Side-chain changes in a minibinder against a polyphosphate kinase-2-related domain

The target is a polyphosphate kinase-2-related domain-containing protein from Bacteroidota.

Target sequence: MSKHATPDLTKLPSRAPAEFHKEHTLRELKRIRQELIELQYRLYAENRHSVLVILQGMDASGKDGLIRRVFSGLNPQGVQVHSFKEPTAEELAHDFLWRVHQQAPARGMLQVFNRSHYEDVLITRVQGLIPAEEAKRRFVAINNFEKLLQQAGTTVLKFYLHVSEAEQRERLLERTLDPDKQWKYEAGDEEKARQWPQYRAVYEDVFRHCSPASCPWHLVPADQNWYKAYVVARTLRDALLRLDPQLPAPKATRKPVS

Starting minibinder: GNPLYDRYVNAFRITWQALGLPPVPQRELEEIFEEFLEYLAEHEPDFDDRKVRREGTGRSERERDDFDRFLDLIDRNFERFIDEWQRQ

Backbone model:
Amino acid sequence: MSKHATPDLTKLPSRAPAEFHKEHTLRELKRIRQELIELQYRLYAENRHSVLVILQGMDASGKDGLIRRVFSGLNPQGVQVHSFKEPTAEELAHDFLWRVHQQAPARGMLQVFNRSHYEDVLITRVQGLIPAEEAKRRFVAINNFEKLLQQAGTTVLKFYLHVSEAEQRERLLERTLDPDKQWKYEAGDEEKARQWPQYRAVYEDVFRHCSPASCPWHLVPADQNWYKAYVVARTLRDALLRLDPQLPAPKATRKPVS
Amino acid sequence: GNPLYDRYVNAFRITWQALGLPPVPQRELEEIFEEFLEYLAEHEPDFDDRKVRREGTGRSERERDDFDRFLDLIDRNFERFIDEWQRQ
């Protein structure tokens, strides 16, 4: 069993290192997104590898905005996003990976998970829905599932968008100033702020148990939107470069149906 | 046939999927996207739908900057638009 040190989320950097500057990093992000367009096109055309991007983070970590900034310019035939919401009755009637496996990418595809199977060792624990012994069994199942995907040709990239407790509180407060959402936000905003320490503990367990060297978590400073987008895009670009997808050789083309 | 228009539709589709909305056929999604452009025209004084409809490859610096500004418009408007659209 691994005895590696677990990151302390209260000490984990939530902001960009000092050598990164917003304008320069945004210019690099634009360049990287152009590279992603070409690489993703080749991934799709080669039809050999697949890529799974998993995004997790506390409430207000900016998962939706990141997805827009990194993935919106790509070829729609080869990119899909799936959001895992509260499970349906049918999903609950199966093991917790049943609904997740159905969304794993086919060869040639880039699949993005907005939340993931990790919810079943995160919110389920915060809400007291499973005991600690079940969480341990689920960690093993998750590691085996991700290994199965890798053995089938899927590159799995896992990103935790790390916002500081202070930044989360500030972003939740800003929601109360939006008159279109004010009535709903007040009902839950104080409770969400109180849950940061509980989510800290369960996330630290995830990193302790589900971050093998072959499929690690990337812990991304997320207090600054420009930096987190850059880190995710760069990491994805580098993974695609390592896969080195190739356009297939030209072949005889059937006539279009007229 | 307009690659630039297709990029804007794809930004809408990616956001639709990220919000977890039920999937719809591509043609229906494009119709909803057109309603979203009308919504932007009503709610964003600087919105210029000619940039969405212009022929182009999407590769120039101006085209990339316009696309990023459109992502800002999605950030500001998408959830309100969807909430109103679902009430129909």

All structures and binding effects described here are model predictions, and experiments might show something different.

The first variant carries T15W, in helix 1 of the binder, where the threonine packs against the helical target residue R68. Predicted binding is much weaker, and the model cannot place the binder with confidence. A likely reason is that the large, rigid indole does not fit the space beside the arginine. The starting design remains the parent, the sequence on which the next mutation is made.

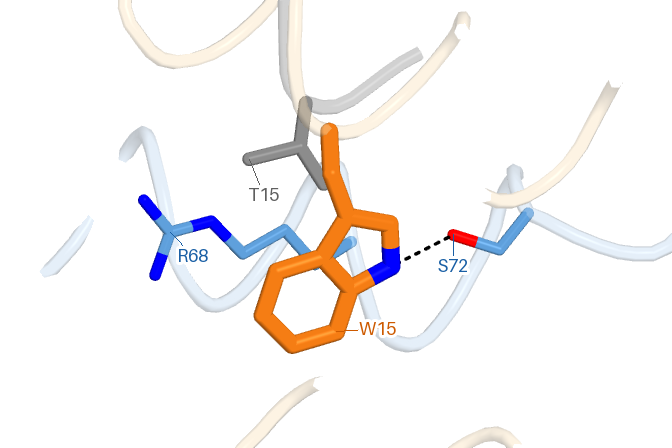
T15W beside target R68 and S72, with the old side chain in gray, the new one in orange and target residues in blue. Here and below, any dashes link polar atoms that lie close in one sampled model; a bond that most other predictions lack is treated as absent in the text.

D65Q alters a residue in binder helix 4 that forms a salt bridge with target K30. Computed binding is essentially unchanged, and the parent is kept. The glutamine finds no lasting contact with the target, so the salt bridge appears dispensable. Ion pairs exposed to water often contribute little, because both partners are well solvated when apart.

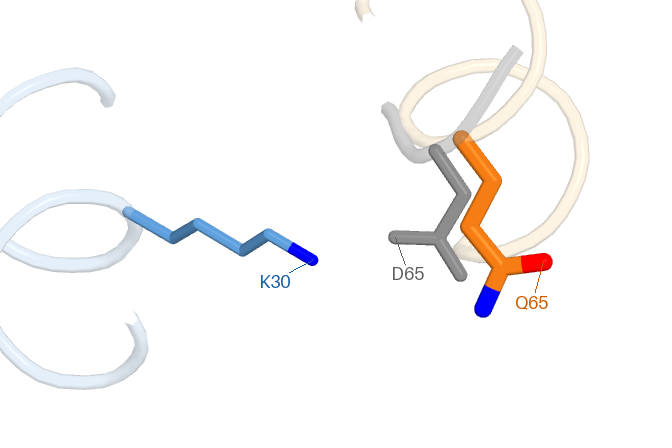
D65Q with target K30.

The next variant combines R13Q in helix 1 with L71Y in helix 4. Binder R13 hydrogen-bonds to the backbone of target P76 and V79 and rests on the proline, while binder L71 lies against target R68 and R69. The modelled interface deteriorates severely, and the pair is dropped. No reliable binding mode emerges. Glutamine may be too short to replace the arginine, or tyrosine too bulky for the leucine's place, but the two effects cannot be separated.

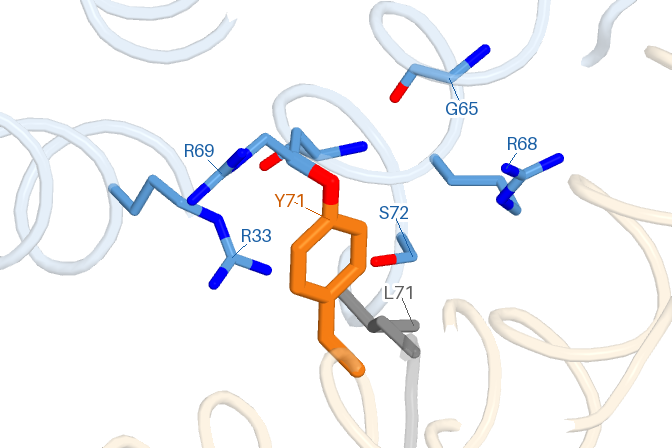
L71Y with target R33, G65, R68, R69 and S72.

A11E and R13W both fall in helix 1. The alanine only grazes target S72, and the arginine makes the backbone hydrogen bonds just described. Together they are predicted to impair binding greatly, so neither is retained. The binder's position is again uncertain. Tryptophan cannot reproduce the hydrogen bonding of a guanidinium group, and glutamate adds size and charge close to the target surface; either could be responsible.

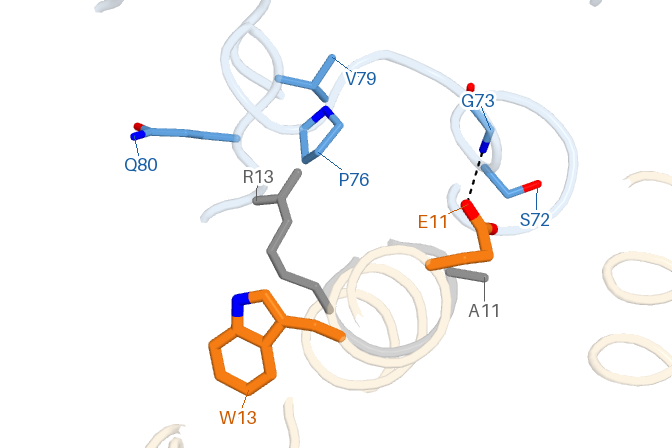
R13W and A11E with target S72, G73, P76, V79 and Q80.

Another variant pairs R7Q with L71W. Binder R7, in helix 1, lightly brushes target S72 and G73, and L71 packs on target R68 and R69. Computed binding goes down sharply, leaving the parent in place. Q7 is as peripheral as the arginine was, but W71 packs only on R69. Binder D68 loses its backbone hydrogen bond to that residue, and binder I14 shifts from target I67 toward S72. These changes suggest that the indole disturbs the seating of both helices, although a contribution from R7Q is not excluded.

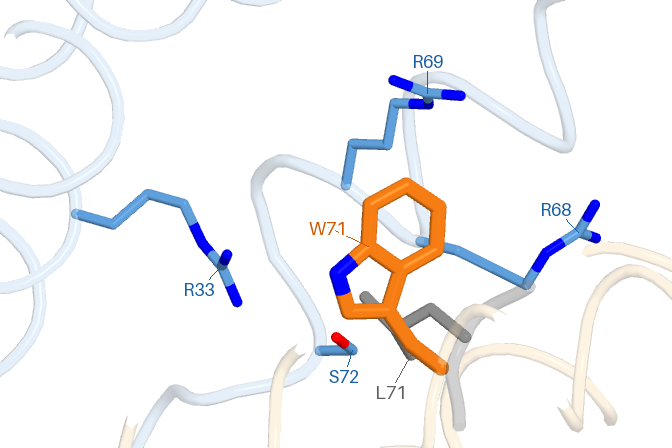
L71W with target R33, R68, R69 and S72.

R13Y with L71Y puts tyrosine in place of both the arginine that bonds to the target backbone and the leucine that lies on target R68 and R69. The modelled interaction gets far weaker, and the variant is set aside. It has no dependable docked arrangement. Every variant so far that replaces R13 or L71 fares badly, but neither residue has been changed alone, so their individual importance remains an inference.

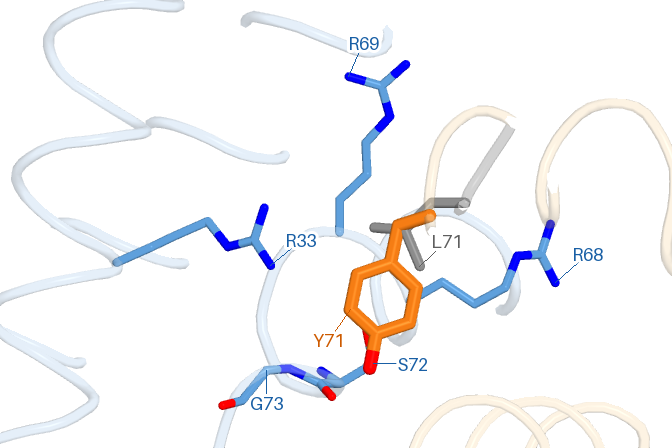
L71Y with target R33, R68, R69, S72 and G73.

A18G and L71P come next. Binder A18, in helix 1, packs on target I67 and hydrogen-bonds through its backbone to the strand residues S83 and N114; L71 again gives up its place on the two target arginines. Predicted binding is far weaker, and the parent stands. G18 keeps the backbone bonds but loses the packing, and P71 packs only on R69. Binder I14 also loses contact with target V79, and binder D68 its backbone bond to R69. Both mutations remove nonpolar surface and tend to destabilize helices, glycine through flexibility and proline through its missing amide hydrogen, so both may contribute.

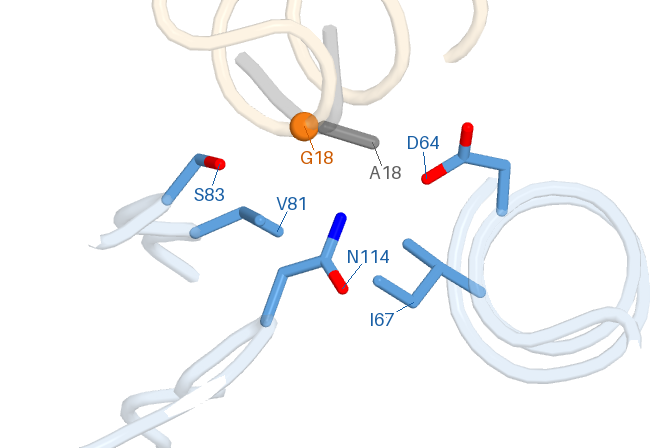
A18G with target D64, I67, V81, S83 and N114.

D75M replaces an aspartate in binder helix 4 that forms salt bridges with target R68 and R69. This single mutation is predicted to impair binding severely and is not kept. The model no longer settles on a trustworthy complex. Methionine cannot balance the charge of the adjacent arginines, which probably explains the loss. The contrast with D65Q shows how unequal salt bridges can be within one interface.

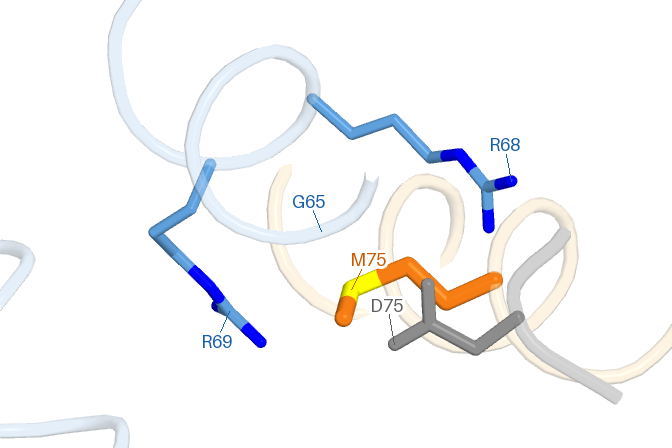
D75M with target G65, R68 and R69.

L19M changes a helix 1 residue that makes only glancing contact with target S83. Predicted binding stays about the same, as does the parent. The methionine skims S83 and the target loop residue K85 without packing firmly on either, consistent with an edge position that tolerates a nonpolar side chain of similar size.

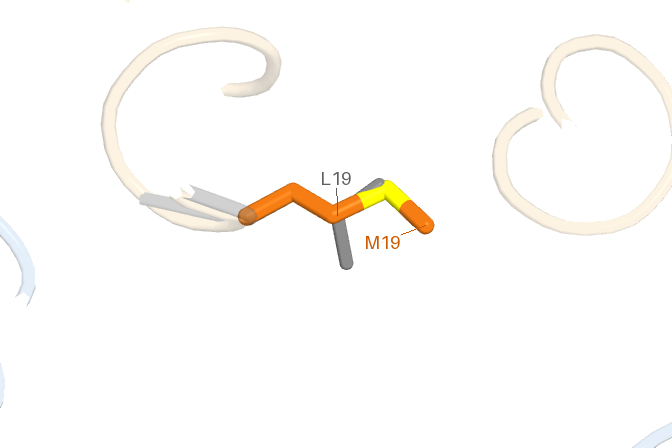
L19M, with no target residue near enough to be drawn.

R7K and L19F are made together, at the binder positions that brush target S72 and G73 and target S83, respectively. The modelled interface improves, and this variant becomes the parent. K7 keeps the same faint contacts, while F19 lightly touches target D64 as well as S83. Such marginal contacts do not explain the gain, and it cannot be assigned to either mutation alone.

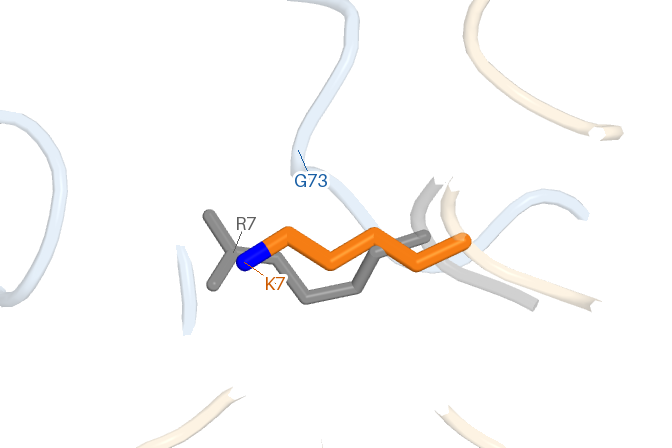
R7K with target G73.

On this parent, R64Q and F67L alter helix 4. Binder R64 packs on the helical target residue Q34, and binder F67 covers target S72 and G73. Computed binding hardly moves, and the mutations are not carried forward. Q64 merely grazes Q34 and I37, and L67 just reaches G73. Either the lost packing matters little, or a benefit at one position offsets a cost at the other.

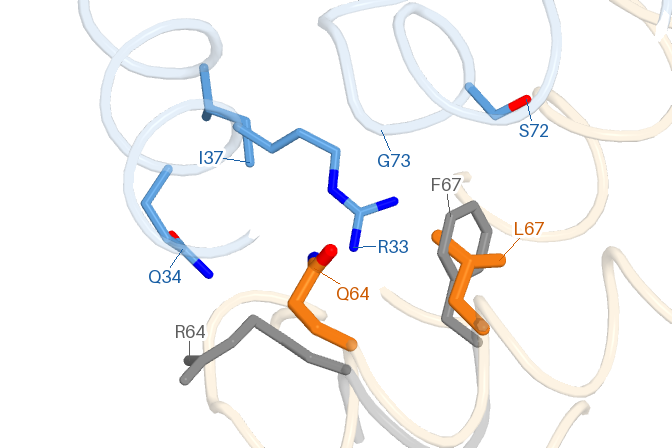
F67L and R64Q with target R33, Q34, I37, S72 and G73.

R64I replaces the same arginine on target Q34, this time leaving binder F67 intact. Predicted binding is stronger, and the mutation joins R7K and L19F in the parent. The isoleucine packs on both K30 and Q34 of the target, although binder I14 loses contact with target V79. Lysine and glutamine have methylene groups that can support a nonpolar neighbor, and isoleucine probably uses these better than arginine or glutamine does. Removing a positive charge near K30 may also help.

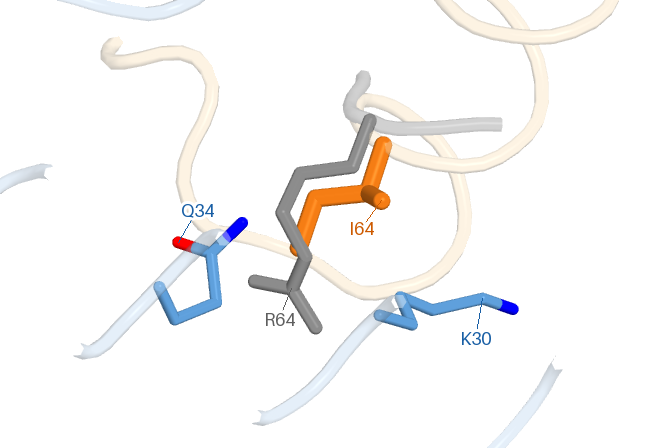
R64I with target K30 and Q34.

N10R, in helix 1, replaces an asparagine that hydrogen-bonds to the backbone of target S72 and L74 and packs on P76. Computed binding goes down, so the asparagine stays. The arginine retains only the proline contact. Binder R13 also loses its bond to the target V79 backbone, binder Q17 its bond to target Q80, and binder F67 its packing on target G73; a new salt bridge between binder D68 and target K30 does not compensate. The short amide seems to match the backbone of this loop in a way that the long arginine cannot.

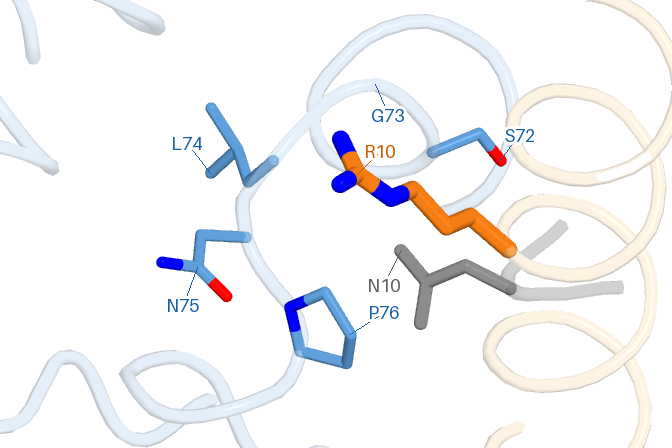
N10R with target S72, G73, L74, N75 and P76.

T15S removes a methyl group from the binder threonine that packs on target R68. The modelled interaction gets stronger, and the mutation is adopted. Serine preserves the packing and adds a hydrogen bond to R68, perhaps because its hydroxyl can turn more freely without the methyl. Taken with T15W, this points to a tight site suited to a small polar residue.

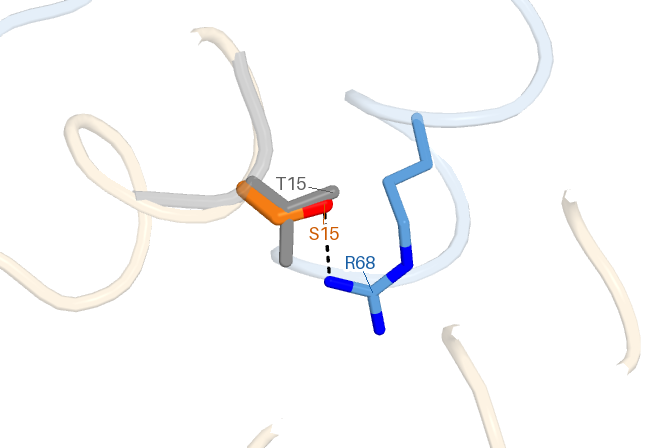
T15S with target R68.

The best design overall carries R7K, T15S, L19F and R64I. Its predicted binding is much stronger than that of the starting design, and its interface is modelled with confidence.

Final minibinder: GNPLYDKYVNAFRISWQAFGLPPVPQRELEEIFEEFLEYLAEHEPDFDDRKVRREGTGRSEREIDDFDRFLDLIDRNFERFIDEWQRQ

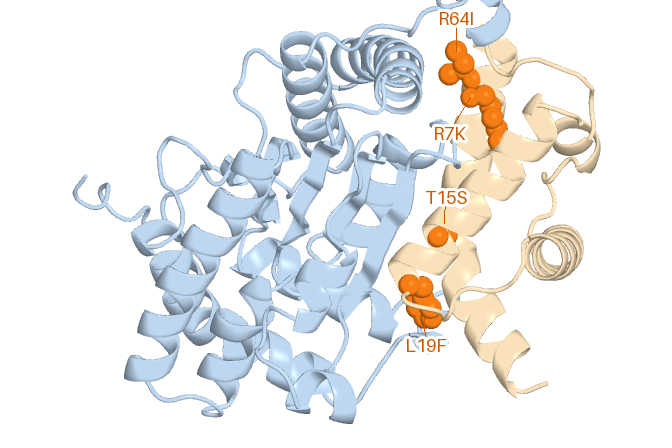
The whole final complex, with the target in pale blue, the binder in pale orange and side chains that differ from the start as orange spheres.

The predictions favor a binder that engages target R68 and R69 from helices 1 and 4. An acidic residue at binder position 75 is the clearest requirement, accompanied by a small hydroxyl side chain at 15 and, as far as paired mutations show, leucine at 71. Binder D68 and D72 add untested salt bridges to target R33 and R69, whereas the charge at 65 appears optional. Binder position 64 benefits from a branched nonpolar residue against target K30 and Q34.

Along helix 1, the models favor asparagine at 10 for the target backbone at S72 and L74. Binder I14, Q17 and A18 provide packing and hydrogen bonds around target I67, Q80, V81 and S83, and the F19 backbone bonds to target K85 in the final complex. Keeping binder R13 is prudent, though it is no longer among the main contacts. The changes to avoid are bulk at 15, a long basic side chain at 10, loss of the acid at 75 and, less certainly, aromatic rings at 13 or 71 and helix-weakening residues at 18 or 71.